The starting design is a nanobody that sits against a YolD-like protein from Bacillus, covering a hydrophobic turn while its CDR3 runs alongside a neighbouring strand. Every structure and binding effect described here is a computational prediction, not a measurement.

Target sequence: MNNTGVPKMKGRGMVKWQPFASMPEQFAGIKQIVEEHTKIPRPILTQDAKEEIERELLESMKLQKTIMISYYQNGQILHETVVTKVIARQTRMVFFQDLFGFTLRLKFDDIVSVD

Starting nanobody: EVQLVESGGGLVQAGGSLRLSCAASGFTVSDAAMGWYRQAPGKQRVVVASIKSSGRTYYPDSVKGRFTISRDNAKNTVYLQMNSLKPEDTAVYYCAKLSFRGNSKYLHWGQGTQVTVSS

In silico complex, binder last:
Amino acid sequence: MNNTGVPKMKGRGMVKWQPFASMPEQFAGIKQIVEEHTKIPRPILTQDAKEEIERELLESMKLQKTIMISYYQNGQILHETVVTKVIARQTRMVFFQDLFGFTLRLKFDDIVSVD
Amino acid sequence: EVQLVESGGGLVQAGGSLRLSCAASGFTVSDAAMGWYRQAPGKQRVVVASIKSSGRTYYPDSVKGRFTISRDNAKNTVYLQMNSLKPEDTAVYYCAKLSFRGNSKYLHWGQGTQVTVSS
């Protein structure tokens, strides 16, 4: 689910979170969302972009480094702060831990960028 | 406007207990994912308890079995019960709400309450 990020915290870029200093899923209760009603097509990534994403996910997993991911879901690009926990190469799934400690499961092909 | 005000911190002996409170306004706590985080001097802010709107909770191993997050919907308040406290639990404790702006998630923080555990 859908998130807007205007940082409330002061000190733009000065707050660091580990193991995930710094990341809900399904439609849980409130429908406060200004859900974008305009769907976009799935972005097409170059092979170089895919390789860079894989490198960044692997680094996050090895170092338990917090990263910001962008991923495609239901016609939208969503953004979330996570730590990479498992890269399941056989199924092409990636498992993340969000800011609350819960698991976020994504297909590798749904990840658009790592920031 | 979302506001979170923590209270209940203080000085406590090792082995003791404290209950922190997070009074919330501007939203209903049962509709949100809420968490407690702590930051020791020179360290990063880390989650110590969280609760989803569904009621599902998470605790890292360092506090599992000693800390309990709960909600009182009538008071729109989130609690952190901390038992068997250790000196390494000394930190500023923050309440946070998961918030959304368009396609991005972020945390809305309270101002924090100090917990000091002495040996």

Numbering is sequential along each chain and follows no antibody scheme. In the turn, target Phe100 is surrounded by binder Ala33, Ser50, Leu98 and Leu107, and target Phe102 meets binder Lys52 and Tyr58. Binder Tyr37 and Ser50 hydrogen-bond to the turn's backbone. Along the strand, binder Asn103 bonds to the backbone of target Ile77 and His79, and binder Lys105 forms a salt bridge with target Glu80. Each trial modifies the template, the best design so far, and is judged against it.

The first trial, Lys105Ser in CDR3, is predicted to destabilize the complex. The lysine lies against target Glu80 and pairs with its negative charge. Serine is short and neutral, so loss of the salt bridge is a likely cause, although the variant cannot be placed reliably on the target. The starting design remains the template.

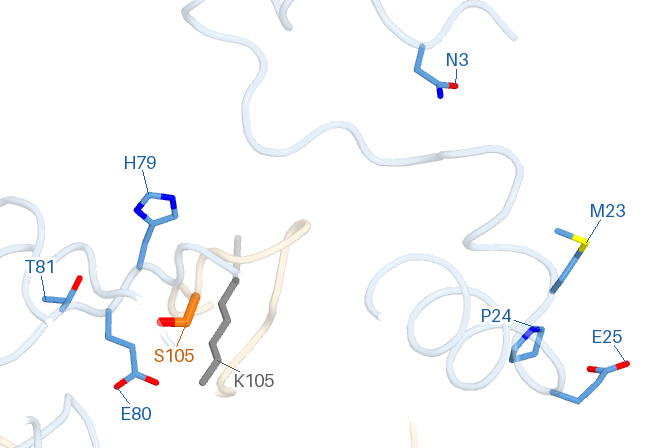
Lys105Ser is shown near target His79, Glu80 and Thr81, with the old side chain gray, the new one orange and target residues blue. Throughout, dashed lines are the polar contacts of just the one model drawn; the text follows the consensus of the predictions, so the two can differ.

With Phe27Asn in CDR1, the nanobody is predicted to bind better. Neither the aromatic ring nor the small amide keeps contact with the target, so direct interactions do not explain the gain. The pose does shift: binder Ser50 now also meets target Phe102, and the backbone of binder Lys105 bonds to that of target His79. This variant becomes the template.

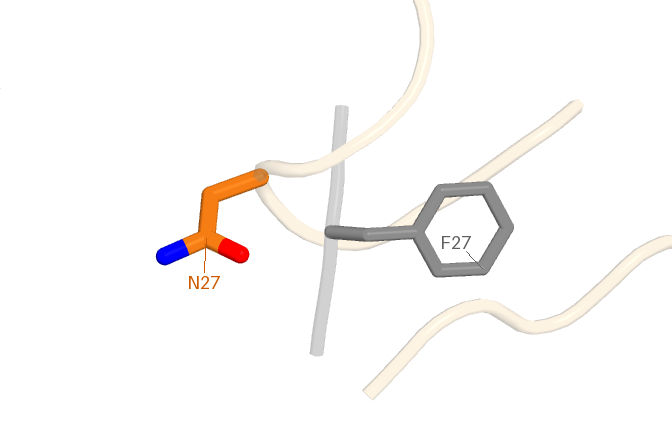
Phe27Asn is shown with no target residue close enough to draw.

Gly35Tyr/Ser50Asn/Ser104Leu changes all three CDRs, and its predicted effect is strongly negative. In the template, binder Gly35 grazes target Phe100, binder Ser50 bonds to that residue's backbone, and binder Ser104 brushes target His79. Each substitution enlarges a small residue, which may crowd the interface, but no dependable pose emerges and the blame cannot be divided. None is kept.

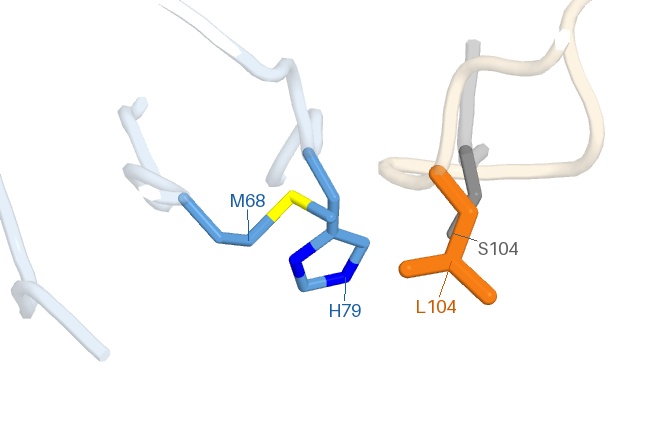
Ser104Leu is shown beside target Met68 and His79, with the variant laid onto the template's pose.

Ser50Tyr/Asn103Ile/Lys105Leu is predicted to destabilize the complex greatly. The original side chains supply hydrogen bonds to the backbone of target Phe100 and Ile77, and the salt bridge to target Glu80. Tyrosine carries its hydroxyl much farther out than serine, while isoleucine and leucine have no polar group to offer. Lost polar pairing is a plausible cause, though the new contacts are uncertain. The template stands.

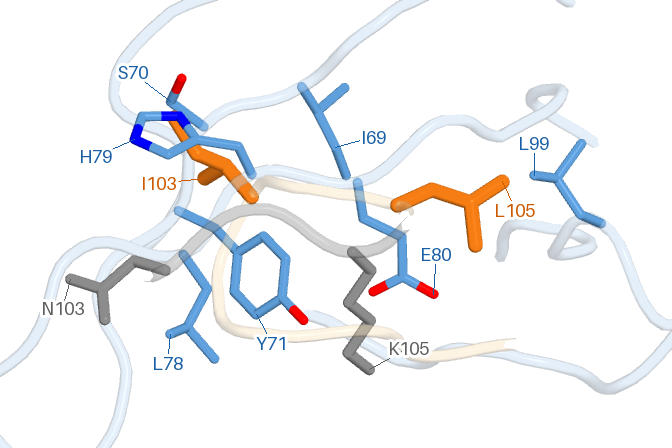
Asn103Ile and Lys105Leu are overlaid on the template's pose near target Leu78, His79 and Glu80.

The Lys105Arg variant is predicted to bind far worse and is set aside. Arginine retains the charge that pairs with target Glu80, yet the nanobody no longer has a well-defined placement. Taken with the serine result, this suggests that the site needs lysine's particular reach and compact charged tip, for which a longer side chain with a broad guanidinium group is a poor replacement.

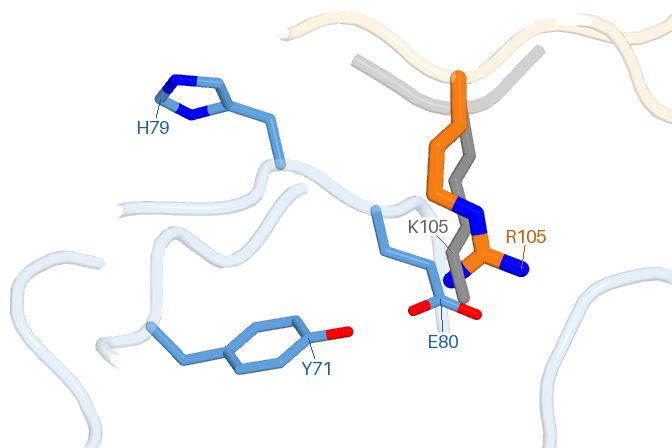
Lys105Arg is overlaid on the template's pose near target Tyr71, His79 and Glu80.

For Tyr58Arg in CDR2, the predicted effect is strongly negative. The tyrosine rests on target Gly101 and Phe102, where the absence of a glycine side chain lets a flat ring approach the backbone. A flexible, charged arginine probably covers this surface poorly, although its position is unresolved. Tyr58 stays.

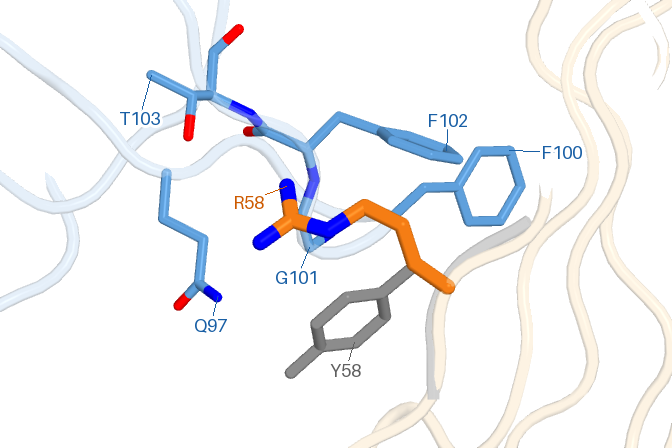
Tyr58Arg is overlaid on the template's pose near target Gln97, Gly101 and Phe102.

Leu98Ile in CDR3 is predicted to destabilize the complex severely. The leucine makes only glancing contact with target Phe100 in this template, so the contacts hardly explain why its isomer yields no reliable pose. Isoleucine branches closer to the backbone and might disturb the base of the CDR3 loop. The template keeps leucine.

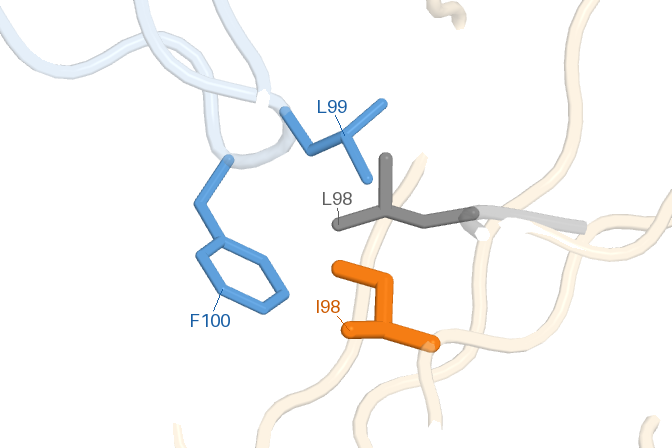
Leu98Ile is shown beside target Leu99 and Phe100.

With Arg56Tyr/Thr57Ile/Leu107Trp, the nanobody is predicted to bind much worse. Binder Arg56 lies against target Phe102, which binder Thr57 just reaches, and binder Leu107 fits against target Leu99 and Phe100. Tryptophan may be too bulky for that hydrophobic niche, but the variant's pose is uncertain and the CDR2 substitutions could also be responsible. All three are dropped.

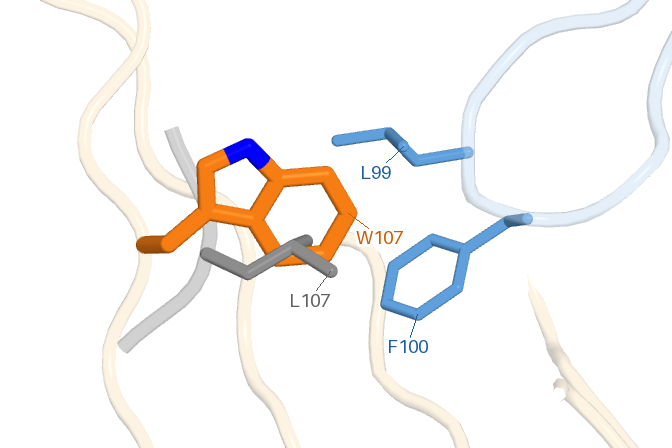
Leu107Trp is overlaid on the template's pose beside target Leu99 and Phe100.

Asn103Ser in CDR3 has a large negative predicted effect. The asparagine hydrogen-bonds to the backbone of target Ile77 and leans on target Leu78, while its own backbone pairs with target His79. Serine is also polar, but probably too short to hold this arrangement together. The variant finds no convincing placement, and Asn103 is retained.

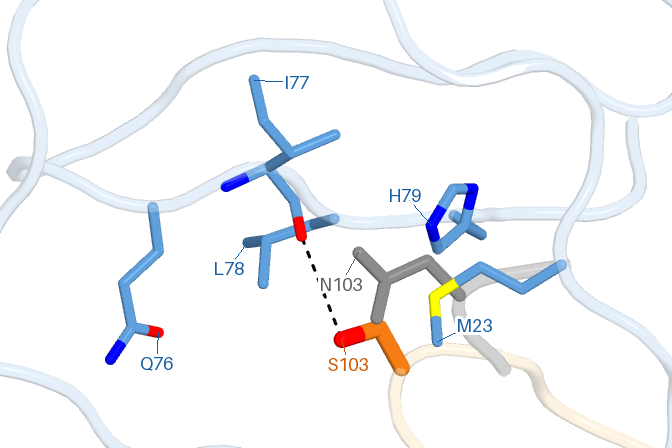
Asn103Ser is shown with target Gln76, Ile77, Leu78 and His79.

Met34Phe/Arg56Met/Ser104Thr is predicted to stabilize the complex. Binder position 34 only skims target Phe100, before and after. Binder Met56 keeps the contact that arginine made with target Phe102, now offering the ring an uncharged, hydrophobic partner. Binder Thr104, with its added methyl group, settles against target His79, which serine only brushed. Either contact could help, but this trial cannot separate the substitutions. All three enter the template.

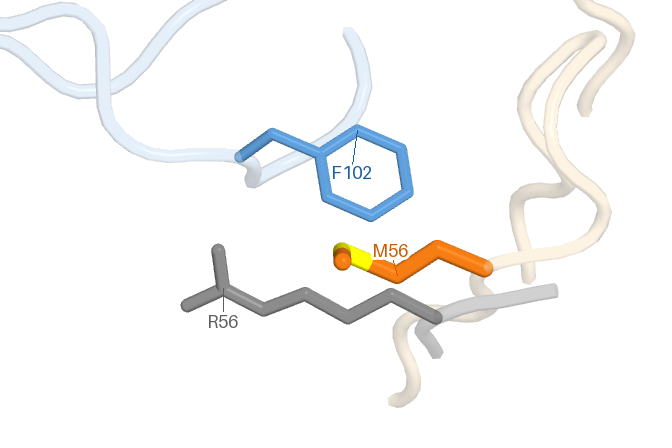
Arg56Met is shown beside target Phe102.

The Thr104Tyr variant is predicted to bind worse. Tyrosine still lies against target His79, and binder Leu98 even gains fuller contact with target Phe100, so the contacts give no clear reason for the loss. Threonine's compact, branched shape may simply fit better between binder Asn103 and Lys105, whose backbones pair with the target strand. Thr104 stays.

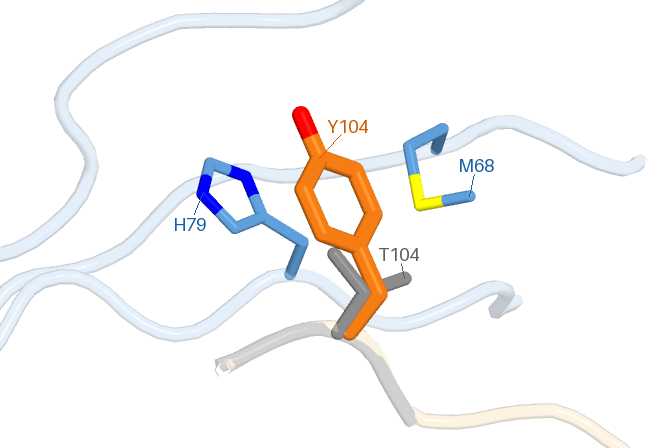
Thr104Tyr is shown with target Met68 and His79.

Tyr58Arg, tried now on the template carrying Met56, is predicted to destabilize the complex greatly. The ring that covers target Gly101 and Phe102 is removed, and once more the pose is ill defined. The same result with either arginine or methionine at binder position 56 argues against repulsion between nearby arginines as the main cause, and points to the tyrosine itself. The template is unchanged.

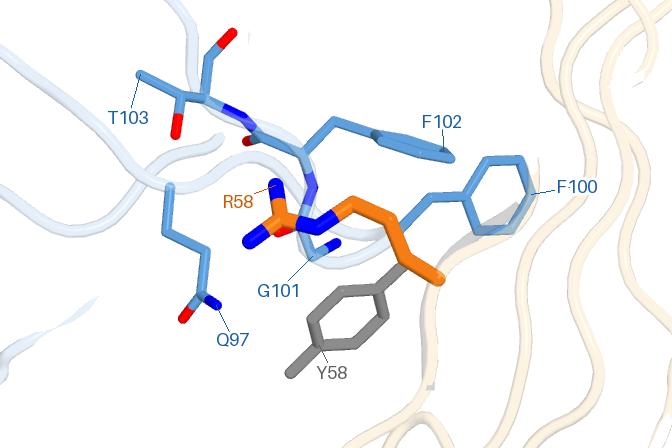
Tyr58Arg is overlaid on the current template's pose near target Gly101, Phe102 and Thr103.

The predicted effect of Thr104Gln is strongly negative. Glutamine maintains contact with target His79 and extends to target Met68, but the adjacent binder Asn103 loses a hydrogen bond that it makes to target Gln76 in the template. The longer side chain seems to gain its extra contact at the expense of its neighbour's alignment, and it is not adopted.

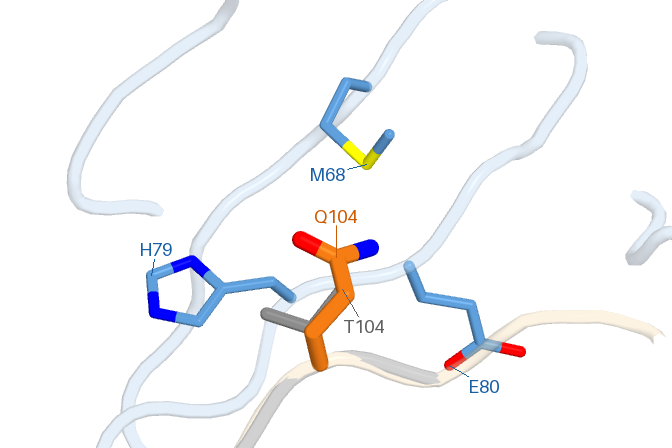
Thr104Gln is shown near target Met68, His79 and Glu80, with the template laid onto the variant's pose.

With Phe100Gln, at the binder's own Phe100 in CDR3, the nanobody is predicted to bind far worse. This phenylalanine has no persistent target contact in the template, whereas glutamine grazes target Leu78. Elsewhere, binder Tyr58 gains a hydrogen bond to target Gln97 and binder Leu98 closes on target Phe100, but the bond from binder Asn103 to target Gln76 again disappears. The ring may act indirectly by supporting the shape of CDR3, and it remains in the template.

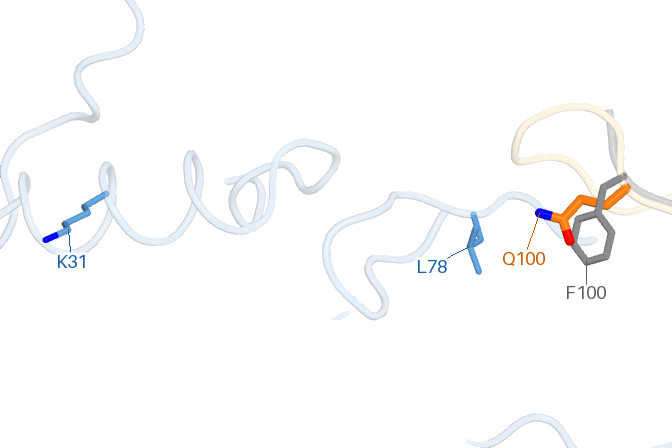
The binder's Phe100Gln is shown with target Lys31 and Leu78.

Phe34Met, which restores the starting residue in CDR1, is predicted to stabilize the complex. Both residues make only marginal contact with target Phe100, leaving the gain unexplained at the interface. This position usually points into a nanobody's core, where flexible methionine may fit more easily. The variant becomes the template, and it implies that the earlier triple substitution owed its gain to Arg56Met, Ser104Thr or both.

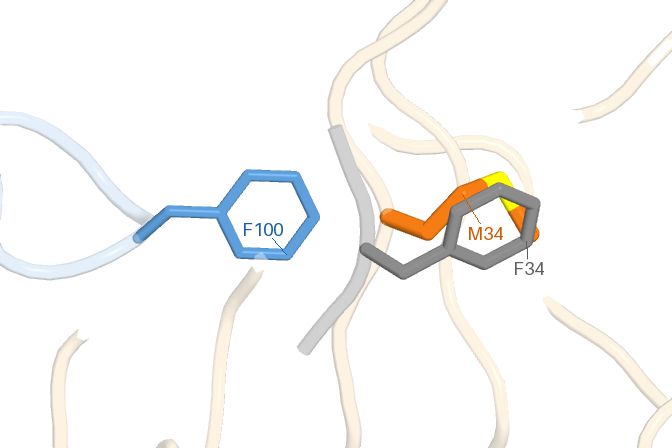
Phe34Met is shown near target Phe100.

Gly35Met in CDR1 has a strongly negative predicted effect. Glycine lies at the edge of contact with target Phe100, and its lack of a side chain probably leaves room for that ring. Methionine would fill the space, as might the tyrosine tried earlier in combination, and neither variant can be positioned with confidence. Gly35 is kept.

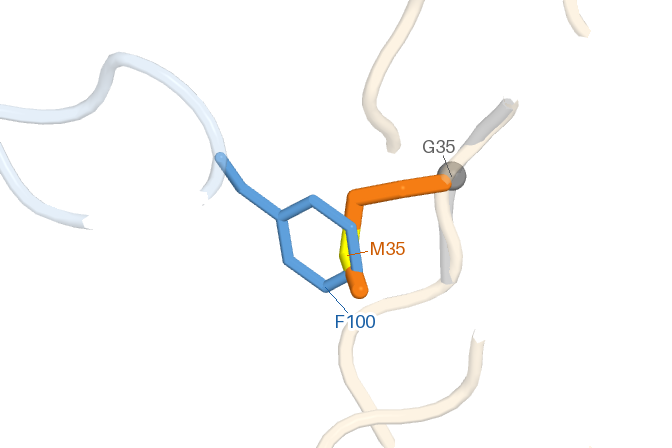
Gly35Met is overlaid on the template's pose beside target Phe100.

The Thr57Val variant is predicted to bind about as well as the template. Valine replaces a hydroxyl with a methyl group while preserving the branched shape, and either residue at this CDR2 position just brushes target Phe102. The hydroxyl appears to contribute little, and the template stays as it is.

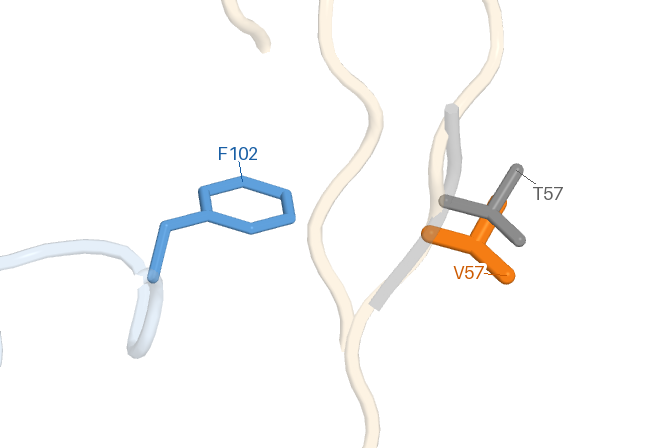
Thr57Val is shown near target Phe102.

The best design of the series carries Phe27Asn/Arg56Met/Ser104Thr. It is predicted to bind far better than the starting nanobody, and its interface is modelled with confidence.

Final nanobody: EVQLVESGGGLVQAGGSLRLSCAASGNTVSDAAMGWYRQAPGKQRVVVASIKSSGMTYYPDSVKGRFTISRDNAKNTVYLQMNSLKPEDTAVYYCAKLSFRGNTKYLHWGQGTQVTVSS

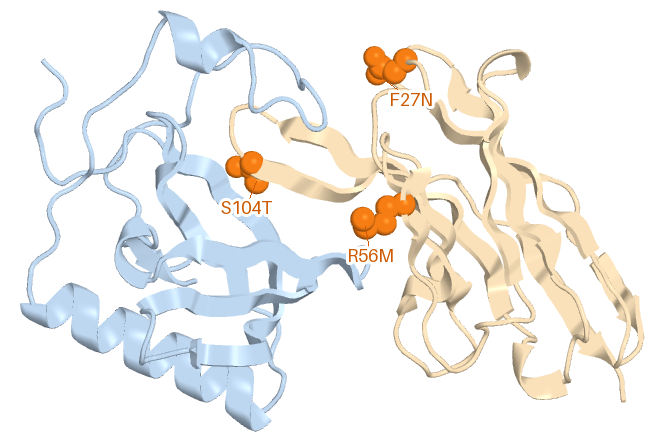
The whole final complex is shown with the target pale blue, the binder pale orange and the side chains that differ from the start as orange spheres.

The predictions favor a binder that encloses the target's hydrophobic turn while satisfying its backbone. Target Phe100 sits among binder Ala33, Tyr37, Val47, Ser50, Ala96 and Leu107, with Tyr37 and Ser50 providing hydrogen bonds. Nearby, the binder does best with glycine at 35 and leucine at 98. Target Gly101 and Phe102 favor the flat ring of binder Tyr58, with binder Lys52 and Met56 adding cover for Phe102, while binder position 57 accepts threonine or valine.

Along the target strand from Gln76 to Glu80, the predictions favor precise polar geometry from the binder: asparagine at 103 for hydrogen bonding, compact threonine at 104 against His79, and lysine at 105 for the salt bridge. Away from direct contact, they prefer asparagine at binder position 27 and phenylalanine at binder position 100. The changes to avoid are added bulk around target Phe100, arginine in place of the ring at 58, and new contacts gained at the cost of Asn103's hydrogen bonds. Even close chemical relatives at 98, 103 and 105 are predicted to bind much worse.